# Antibody variants against 2,4-dihydroxyhept-2-ene-1,7-dioic acid aldolase

Our target was 2,4-dihydroxyhept-2-ene-1,7-dioic acid aldolase from Gammaproteobacteria.

Target sequence: MNHHVTTQIQTPDGSKYLRHLCKHFNHKVQAEWDDQQGRVFFDMGTCAFHATESMLTIECQAASDEALEVVKDIVKSHFDRFARREAVELTWGTTG

Starting antibody Fv: VH: EVQLVQSGAEVKKPGESLKISCKGSGYTFTNHAIGWVRQMPGKGLEWMGMIAPKGLPTYYSEKFKVQVTISADKSISTAYLQWSSLKASDTAMYYCARANFSLRHAMDYWGQGTLVTVSS VL: DIVMTQTPLSLSVTPGQPASISCRSSQSLLFGNVYNYLHWYLQKPGQSPQLLIYEASNRASGVPDRFSGSGSGTDFTLKISRVEAEDVGVYYCMQTRYLPFTFGQGTKVEIK

Structure prediction before any mutation:
């Protein structure tokens, strides 16, 4: 509704990444997840994940562009660390 | 048995403050969000906002963002809705409800409602 | 904000006959081609709302199988296969994909 962005990452490991991210964030904030989807509730916005056998879809939303950039940065920095061994990187695409 | 029990009906005058409560039991309070819903007399349901009790972030509908404060005390499994200065237009029924994370935030259990009457 | 539009706003049904309520959202509620973040509630006269259907098509615990939900994306339908006297009240759809969450206007169902 407010400000949001969606990206997709081609990977067979989407379920692994979303579960790892959600479990990590759940130490400090509310997160929910299962093998195929997750949602994390940050102070400044939210991020949702959905994995298929070949694709990870990520959608972040926030009340302002500034807040959305914070959520995007948090998710990207953590994803890139978790996916480093597989040489996979999250790229927030241009508006489509 | 999951229950949400709200504080009792209130009769107030314009300009007074008010804090109403919603106590959850029968589940782990920090596993799900608590939403607040307004129903003005004879009208439909309006989502006001919610709080995720683990980290205590709050999310408001823009209409209510400056009108009310949503908070929680997780040590006593209780969420709150409060006004610093009530208006006659705040007269309504207020429900709390559990937004269940596993059901994509469907509100699966509701409080009994708190009727707030604000009259001059 | 996502606008949820219900039709009709009022419905008068002969007991034992079917009823159908439409809910349309201003944006798609389907995430990941799997989950529709659309839920249905019933508020009986003088009562709190109760969950009927979650994620467009799943009946909540204790809800009779005469209630069914269908649809995806932007168009959703709640059906009651045979309306009973206890089904009287106001039905609301609600979306939870985008904050703020939003309700439809409600559909009042009456027995004629």
């Amino acid at each position: 509704m407010n400000h949001h962005v969606t990206t997709q990452i081609q990977t067979p490991d989407g379920s692994k990444y979303l579960r790892h991210l959600c479990k990590h964030f759940n130490h400090k904030v509310q997160a929910e997840w299962d093998d195929q989807q997750g949602r994390v509730f940050f102070d400044m916005g939210t991020c949702a994940f959905h994995a298929t056998e070949s694709m990870l879809t990520i959608e972040c939303q926030a009340a302002s562009d500034e807040a959305l950039e914070v959520v995007k940065d948090i998710v990207k920095s953590h994803f890139d660390r978790f996916a480093r061994r597989e040489a996979v990187e999250l790229t927030w695409g241009t508006t489509g | 048995e999951v229950q949400l029990v709200q504080s009792g009906a209130e009769v107030k005058k314009p300009g007074e403050s008010l804090k109403i409560s919603c106590k959850g039991s029968g589940y782990t309070f920090t596993n799900h969000a608590i939403g607040w819903v307004r129903q003005m007399p004879g009208k439909g349901l309006e989502w006001m906002g919610m709080i995720a009790p683990k980290g205590l972030p709050t999310y408001y509908s823009e209409k209510f963002k400056v009108q009310v404060t949503i908070s929680a005390d997780k040590s006593i499994s209780t969420a709150y809705l409060q006004w610093s200065s009530l208006k006659a237009s705040d007269t309504a029924m207020y429900y709390c409800a559990r937004a269940n994370f596993s059901l994509r935030h469907a509100m699966d259990y509701w409080g009994q409602g708190t009727l707030v009457t604000v009259s001059s | 904000d996502i606008v949820m539009t219900q039709t009709p706003l009022s419905l008068s049904v002969t007991p034992g006959q079917p009823a159908s309520i439409s809910c349309r959202s201003s944006q798609s509620l389907l995430f990941g081609n799997v989950y529709n973040y659309l839920h249905w509630y019933l508020q009986k006269p003088g009562q709190s709302p109760q969950l009927l259907i979650y994620e467009a098509s799943n009946r909540a615990s204790g809800v009779p199988d005469r209630f069914s939900g269908s649809g995806s994306g932007t168009d959703f339908t709640l059906k009651i296969s045979r309306v009973e006297a206890e089904d009287v009240g106001v039905y609301y759809c609600m979306q939870t994909r985008y904050l703020p969450f939003t309700f439809g206007q409600g559909t009042k169902v009456e027995i004629k």

Every structure and every effect on binding here was a computed prediction, presumably a reasonable guess, but never a measurement.

## H:R104G

Following H:R104G, the binder was predicted to bind about as tightly as the start, which remained the current lead. (H: and L: mark the heavy and light chains, each numbered sequentially; target residues have no prefix.) In CDR-H3, H:R104 had rested against the target's Q37, whereas glycine made no lasting contact. Hydrogen bonds appeared elsewhere, from H:H105 to E32, L:Y35 to Q36 and L:Y37 to Q37, perhaps offsetting the loss.

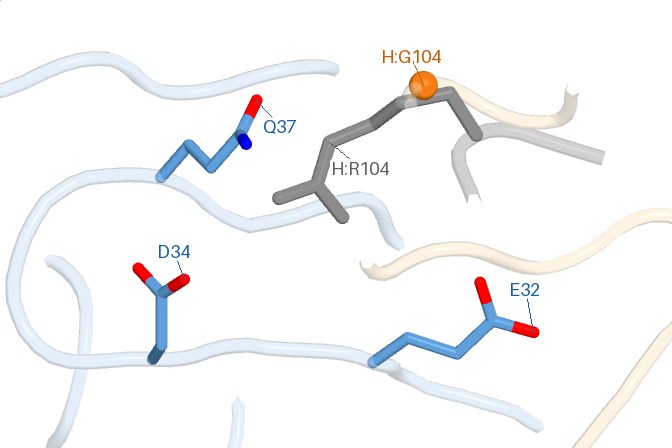
H:R104G beside target E32, D34 and Q37, with the old side chain gray, the new one orange and target residues blue. Throughout, dashed lines are the polar contacts of just the one model drawn; the text goes by what most predictions agree on, which may be fewer bonds.

## L:Y37R

L:Y37R made predicted binding far weaker and was dropped. This CDR-L1 tyrosine had only grazed Q37 and R39. With arginine, the antibody could not be placed reliably on the target, so we had no new contacts to inspect. One possible cause was the added positive charge near R39.

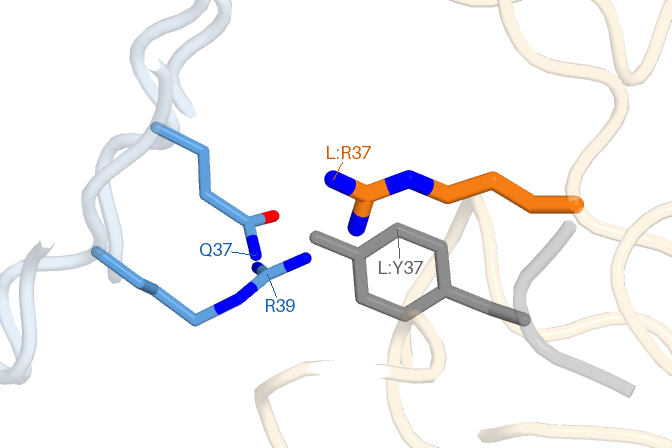
L:Y37R with target Q37 and R39.

## H:P57R

After H:P57R, the binder was expected to bind more loosely, so the current lead stood. The CDR-H2 proline had brushed F41, F42 and D43. Arginine lay against D43 and formed a salt bridge with it, while L:Y37 settled onto R39. But H:K54 lost a hydrogen bond to N26, and L:Y98 lost its packing against E59. Apparently the salt bridge did not pay for the disturbance elsewhere.

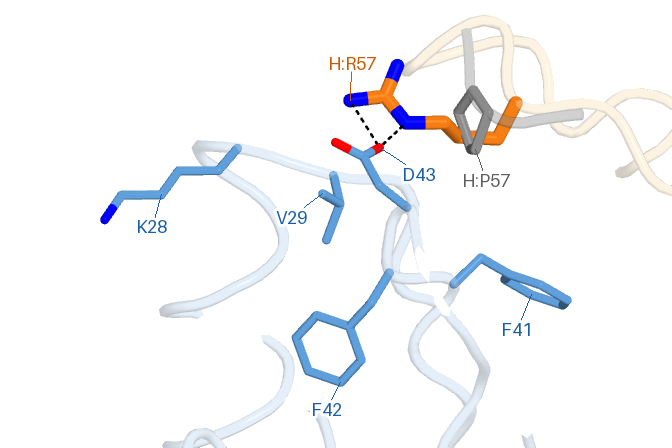
H:P57R with target K28, V29, F41, F42 and D43.

## L:L29V/L:Y37F

The L:L29V/L:Y37F design, built from the current lead, was modelled as neither a stronger nor a weaker binder, and was not kept. Within CDR-L1, neither L:L29 nor its valine replacement engaged the target steadily. L:F37 leaned on R39, which tyrosine had only skimmed, and H:K54 gained a hydrogen bond with Q30, backbone to backbone. Set beside the arginine result, this suggested that the ring suited the site and its hydroxyl was dispensable.

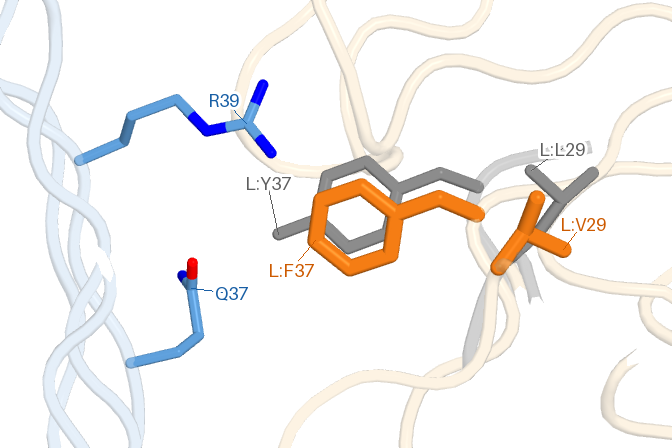
L:L29V/L:Y37F with target Q37 and R39.

## H:T58I/H:F101L

Computed affinity following H:T58I/H:F101L fell far below that of the current lead, and the pair was discarded. H:T58 in CDR-H2 had made no persistent contact, while H:F101 in CDR-H3 had pressed against E32. No trustworthy complex emerged afterward. Losing the aromatic ring was a plausible cause, but we could not separate the two replacements.

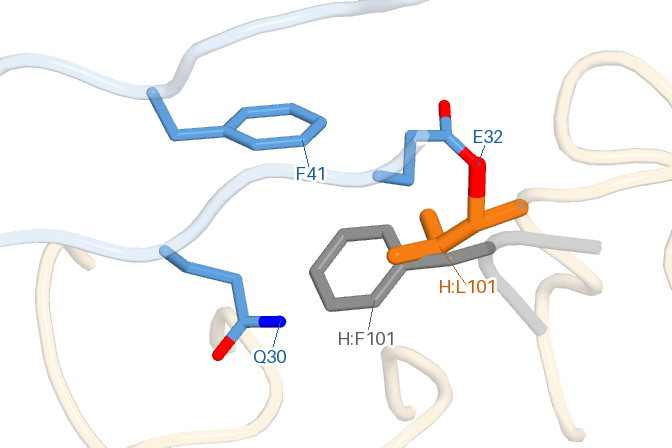
H:F101L with target Q30, E32 and F41.

## L:G32S

In the L:G32S design, the binder's predicted hold was stronger, and this became the current lead. The CDR-L1 glycine had offered only a backbone hydrogen bond to H50. Serine packed against both H50 and T57 on the target's strands and hydrogen-bonded to each. Its small hydroxyl-bearing side chain seemed well suited to reaching two polar neighbours without crowding them.

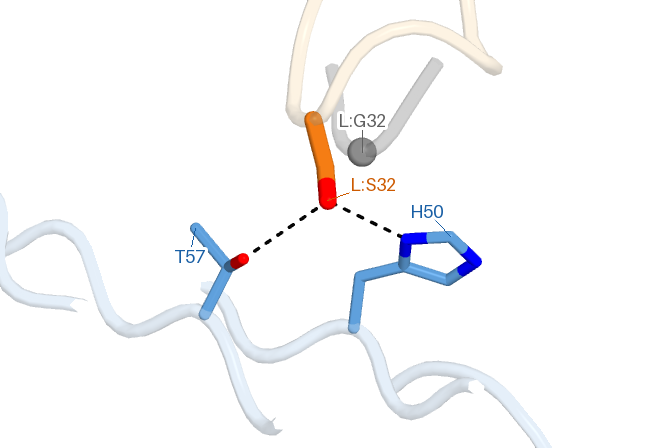
L:G32S with target H50 and T57.

## L:F31Y

Following L:F31Y, the binder was predicted to bind far less tightly, so phenylalanine stayed. Right beside the new serine, L:F31 had nestled among A48, F49, H50, T57 and E59. With tyrosine, no dependable binding arrangement was found. That closely surrounded site may have had no room for even one hydroxyl.

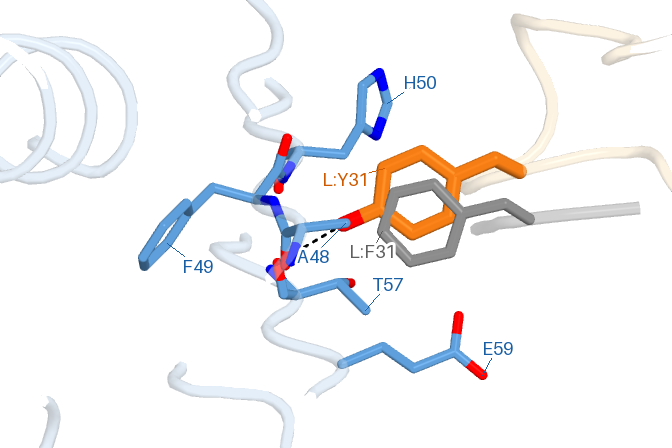
L:F31Y with target A48, F49, H50, T57 and E59.

## H:R104G on the L:G32S background

H:R104G now made predicted binding stronger and joined the current lead. Here the arginine had both packed against Q37 and hydrogen-bonded to it. Glycine gave that up, and L:T96 and L:R97 lost backbone hydrogen bonds to R39. In exchange, H:A52 reached F41, H:K54 reached V29, and H:H105 hydrogen-bonded to E32.

Removing the long side chain perhaps let CDR-H2 settle closer. The same replacement had earlier been neutral, even with that E32 bond, so its value apparently depended on the serine in the other chain.

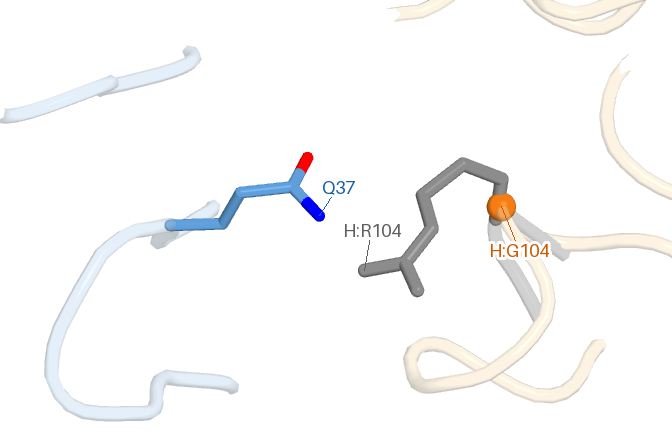
H:R104G with target Q37.

## H:P53L/L:F31D

After H:P53L/L:F31D, the binder was expected to bind far more loosely, and neither replacement went forward. H:P53 in CDR-H2 had just reached Q30, whereas L:F31 had covered the patch around A48 and H50. The new complex was too uncertain to interpret. Aspartate removed the ring and would have put negative charge near E59, a plausible problem, although the leucine could also have contributed.

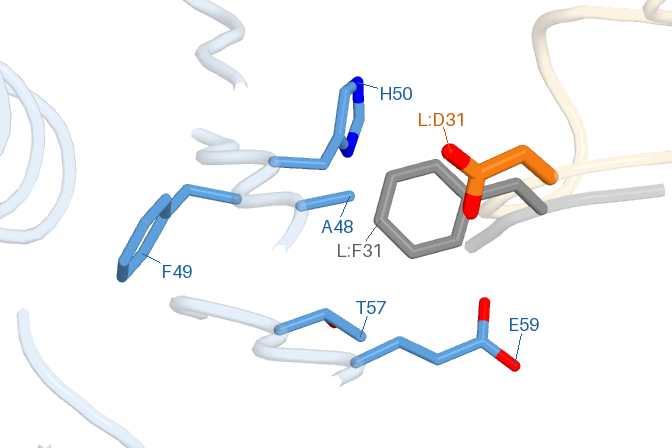
L:F31D with target A48, F49, H50, T57 and E59.

## H:A33P/H:P53T

The H:A33P/H:P53T design was built from the current lead and, as the stronger predicted binder, succeeded it. In CDR-H1, H:A33 had made only glancing contact with Q30 and E32; proline sat against Q30 and F41. In CDR-H2, threonine turned a faint contact with Q30 into a backbone hydrogen bond, while H:T30 lost its own to that residue.

Adding one proline may have supplied nonpolar surface, and removing the other may have freed the backbone. Neither replacement was tried alone, so the credit belonged to the pair.

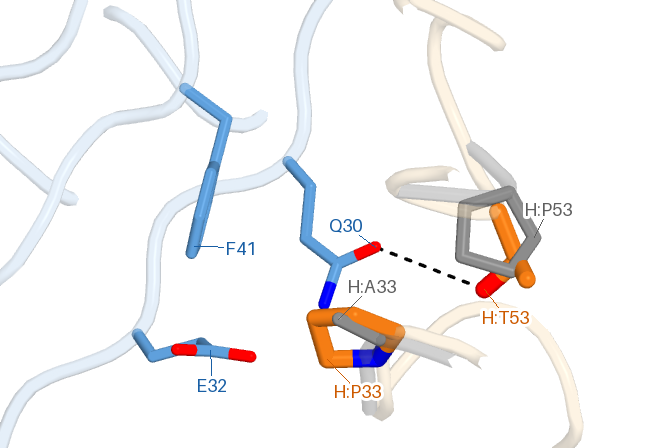
H:A33P/H:P53T with target Q30, E32 and F41.

## H:A52G

Relative to the current lead, computed affinity decreased following H:A52G, so alanine was retained. This CDR-H2 residue had fitted against Q30 and F41, whereas glycine scarcely reached Q30. H:T30 recovered its backbone hydrogen bond to Q30, but that apparently could not make up for the missing methyl group or a floppier loop.

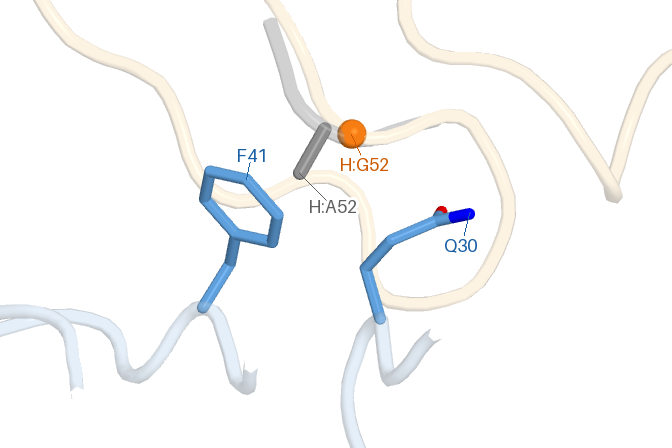
H:A52G with target Q30 and F41.

## H:Y59M

In the H:Y59M design, the modelled hold on the target was weaker, leaving the current lead in place. The CDR-H2 tyrosine had lain across M1, F41 and T46 and hydrogen-bonded to the backbone of F42. Methionine kept only the F41 contact, and framework residue L:D1 lost its backbone hydrogen bond to N2. Both the broad ring and its hydroxyl probably mattered.

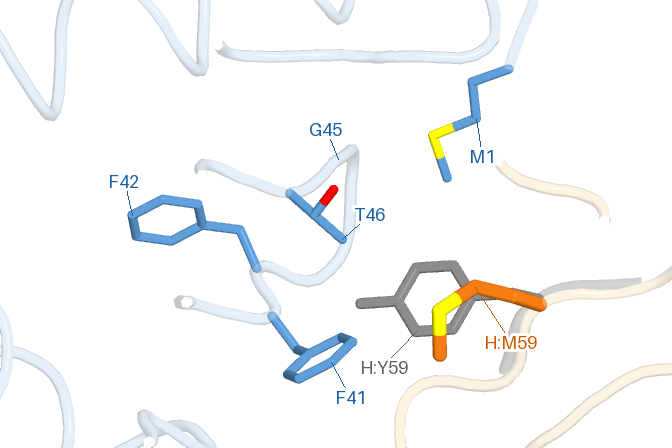
H:Y59M with target M1, F41, F42, G45 and T46.

## H:F101Y

Following H:F101Y, the binder was predicted to bind far less tightly, and the design was set aside. By now H:F101 was tucked against E32, W33, Q37 and G38. Tyrosine met F41 instead, with the antibody docked differently. The original site may not have accommodated a hydroxyl. Together with the earlier leucine-containing pair, this hinted at a close fit to phenylalanine's shape.

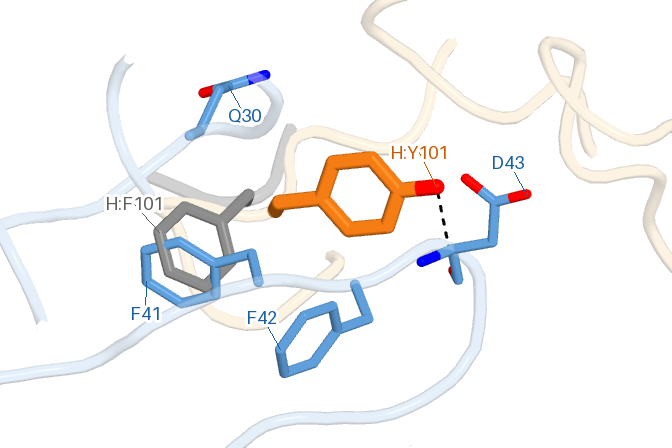
H:F101Y with target Q30, F41, F42 and D43, the old binder overlaid on the new pose.

## H:K54T/L:V34T

H:K54T/L:V34T made computed binding far weaker and was not adopted. H:K54 in CDR-H2 had stretched along V29 and Q30, with a hydrogen bond to N26's backbone and another from its own backbone to Q30. The antibody now sat differently, with H:T54 against D43. In CDR-L1, L:T34 still met H50, as valine had. The contacts pointed toward the lost reach of lysine, though neither replacement was isolated.

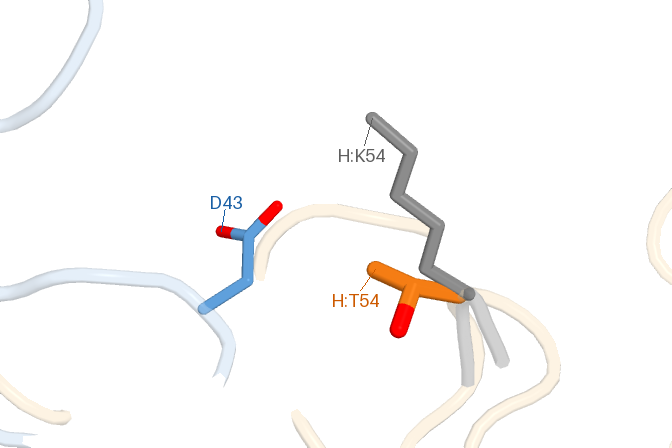
H:K54T with target D43, the old binder overlaid on the new pose.

## H:N31S

After H:N31S, the binder was expected to bind about as before, and the current lead was unchanged. The CDR-H1 asparagine had made a backbone hydrogen bond to Q30, while serine only brushed Q30 and E32. With several other residues holding Q30, that bond may have been redundant.

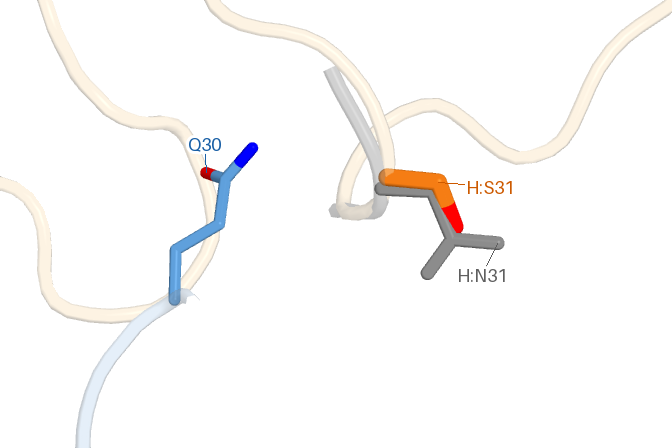
H:N31S with target Q30.

## H:A33P/H:P53T/H:R104G/L:G32S

The best design overall carried H:A33P/H:P53T/H:R104G/L:G32S. It was predicted to bind far better than the start, with a confidently modelled interface.

Its sequence: VH: EVQLVQSGAEVKKPGESLKISCKGSGYTFTNHPIGWVRQMPGKGLEWMGMIATKGLPTYYSEKFKVQVTISADKSISTAYLQWSSLKASDTAMYYCARANFSLGHAMDYWGQGTLVTVSS VL: DIVMTQTPLSLSVTPGQPASISCRSSQSLLFSNVYNYLHWYLQKPGQSPQLLIYEASNRASGVPDRFSGSGSGTDFTLKISRVEAEDVGVYYCMQTRYLPFTFGQGTKVEIK

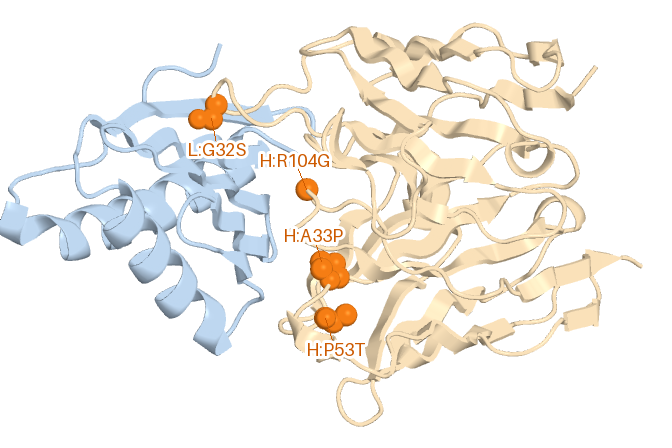
The whole final complex, with the target pale blue, the binder pale orange and side chains differing from the start as orange spheres.

So what did this target want from a binder? The predictions favored particular aromatic anchors: L:F31 on the strand surface around A48 and H50, H:F101 between E32 and G38, and H:Y59 across F41 with a hydrogen bond to F42's backbone. Around them, they favored compact side chains: polar L:S32 at H50 and T57, nonpolar H:A52 at Q30 and F41, and the H:P33/H:T53 pair at Q30. Glycine was preferred over H:R104 once L:S32 was present. The long H:K54 reached N26, while L:R97 and L:Y98, never varied, held E59.

The predictions argued against adding a hydroxyl to either phenylalanine anchor, giving up the anchoring rings, trimming H:A52, or putting arginine in place of L:Y37 or H:P57. Shortening H:K54 looked risky too, though it was tested only in a pair. Even a new salt bridge was not favored when it came with losses elsewhere in the interface.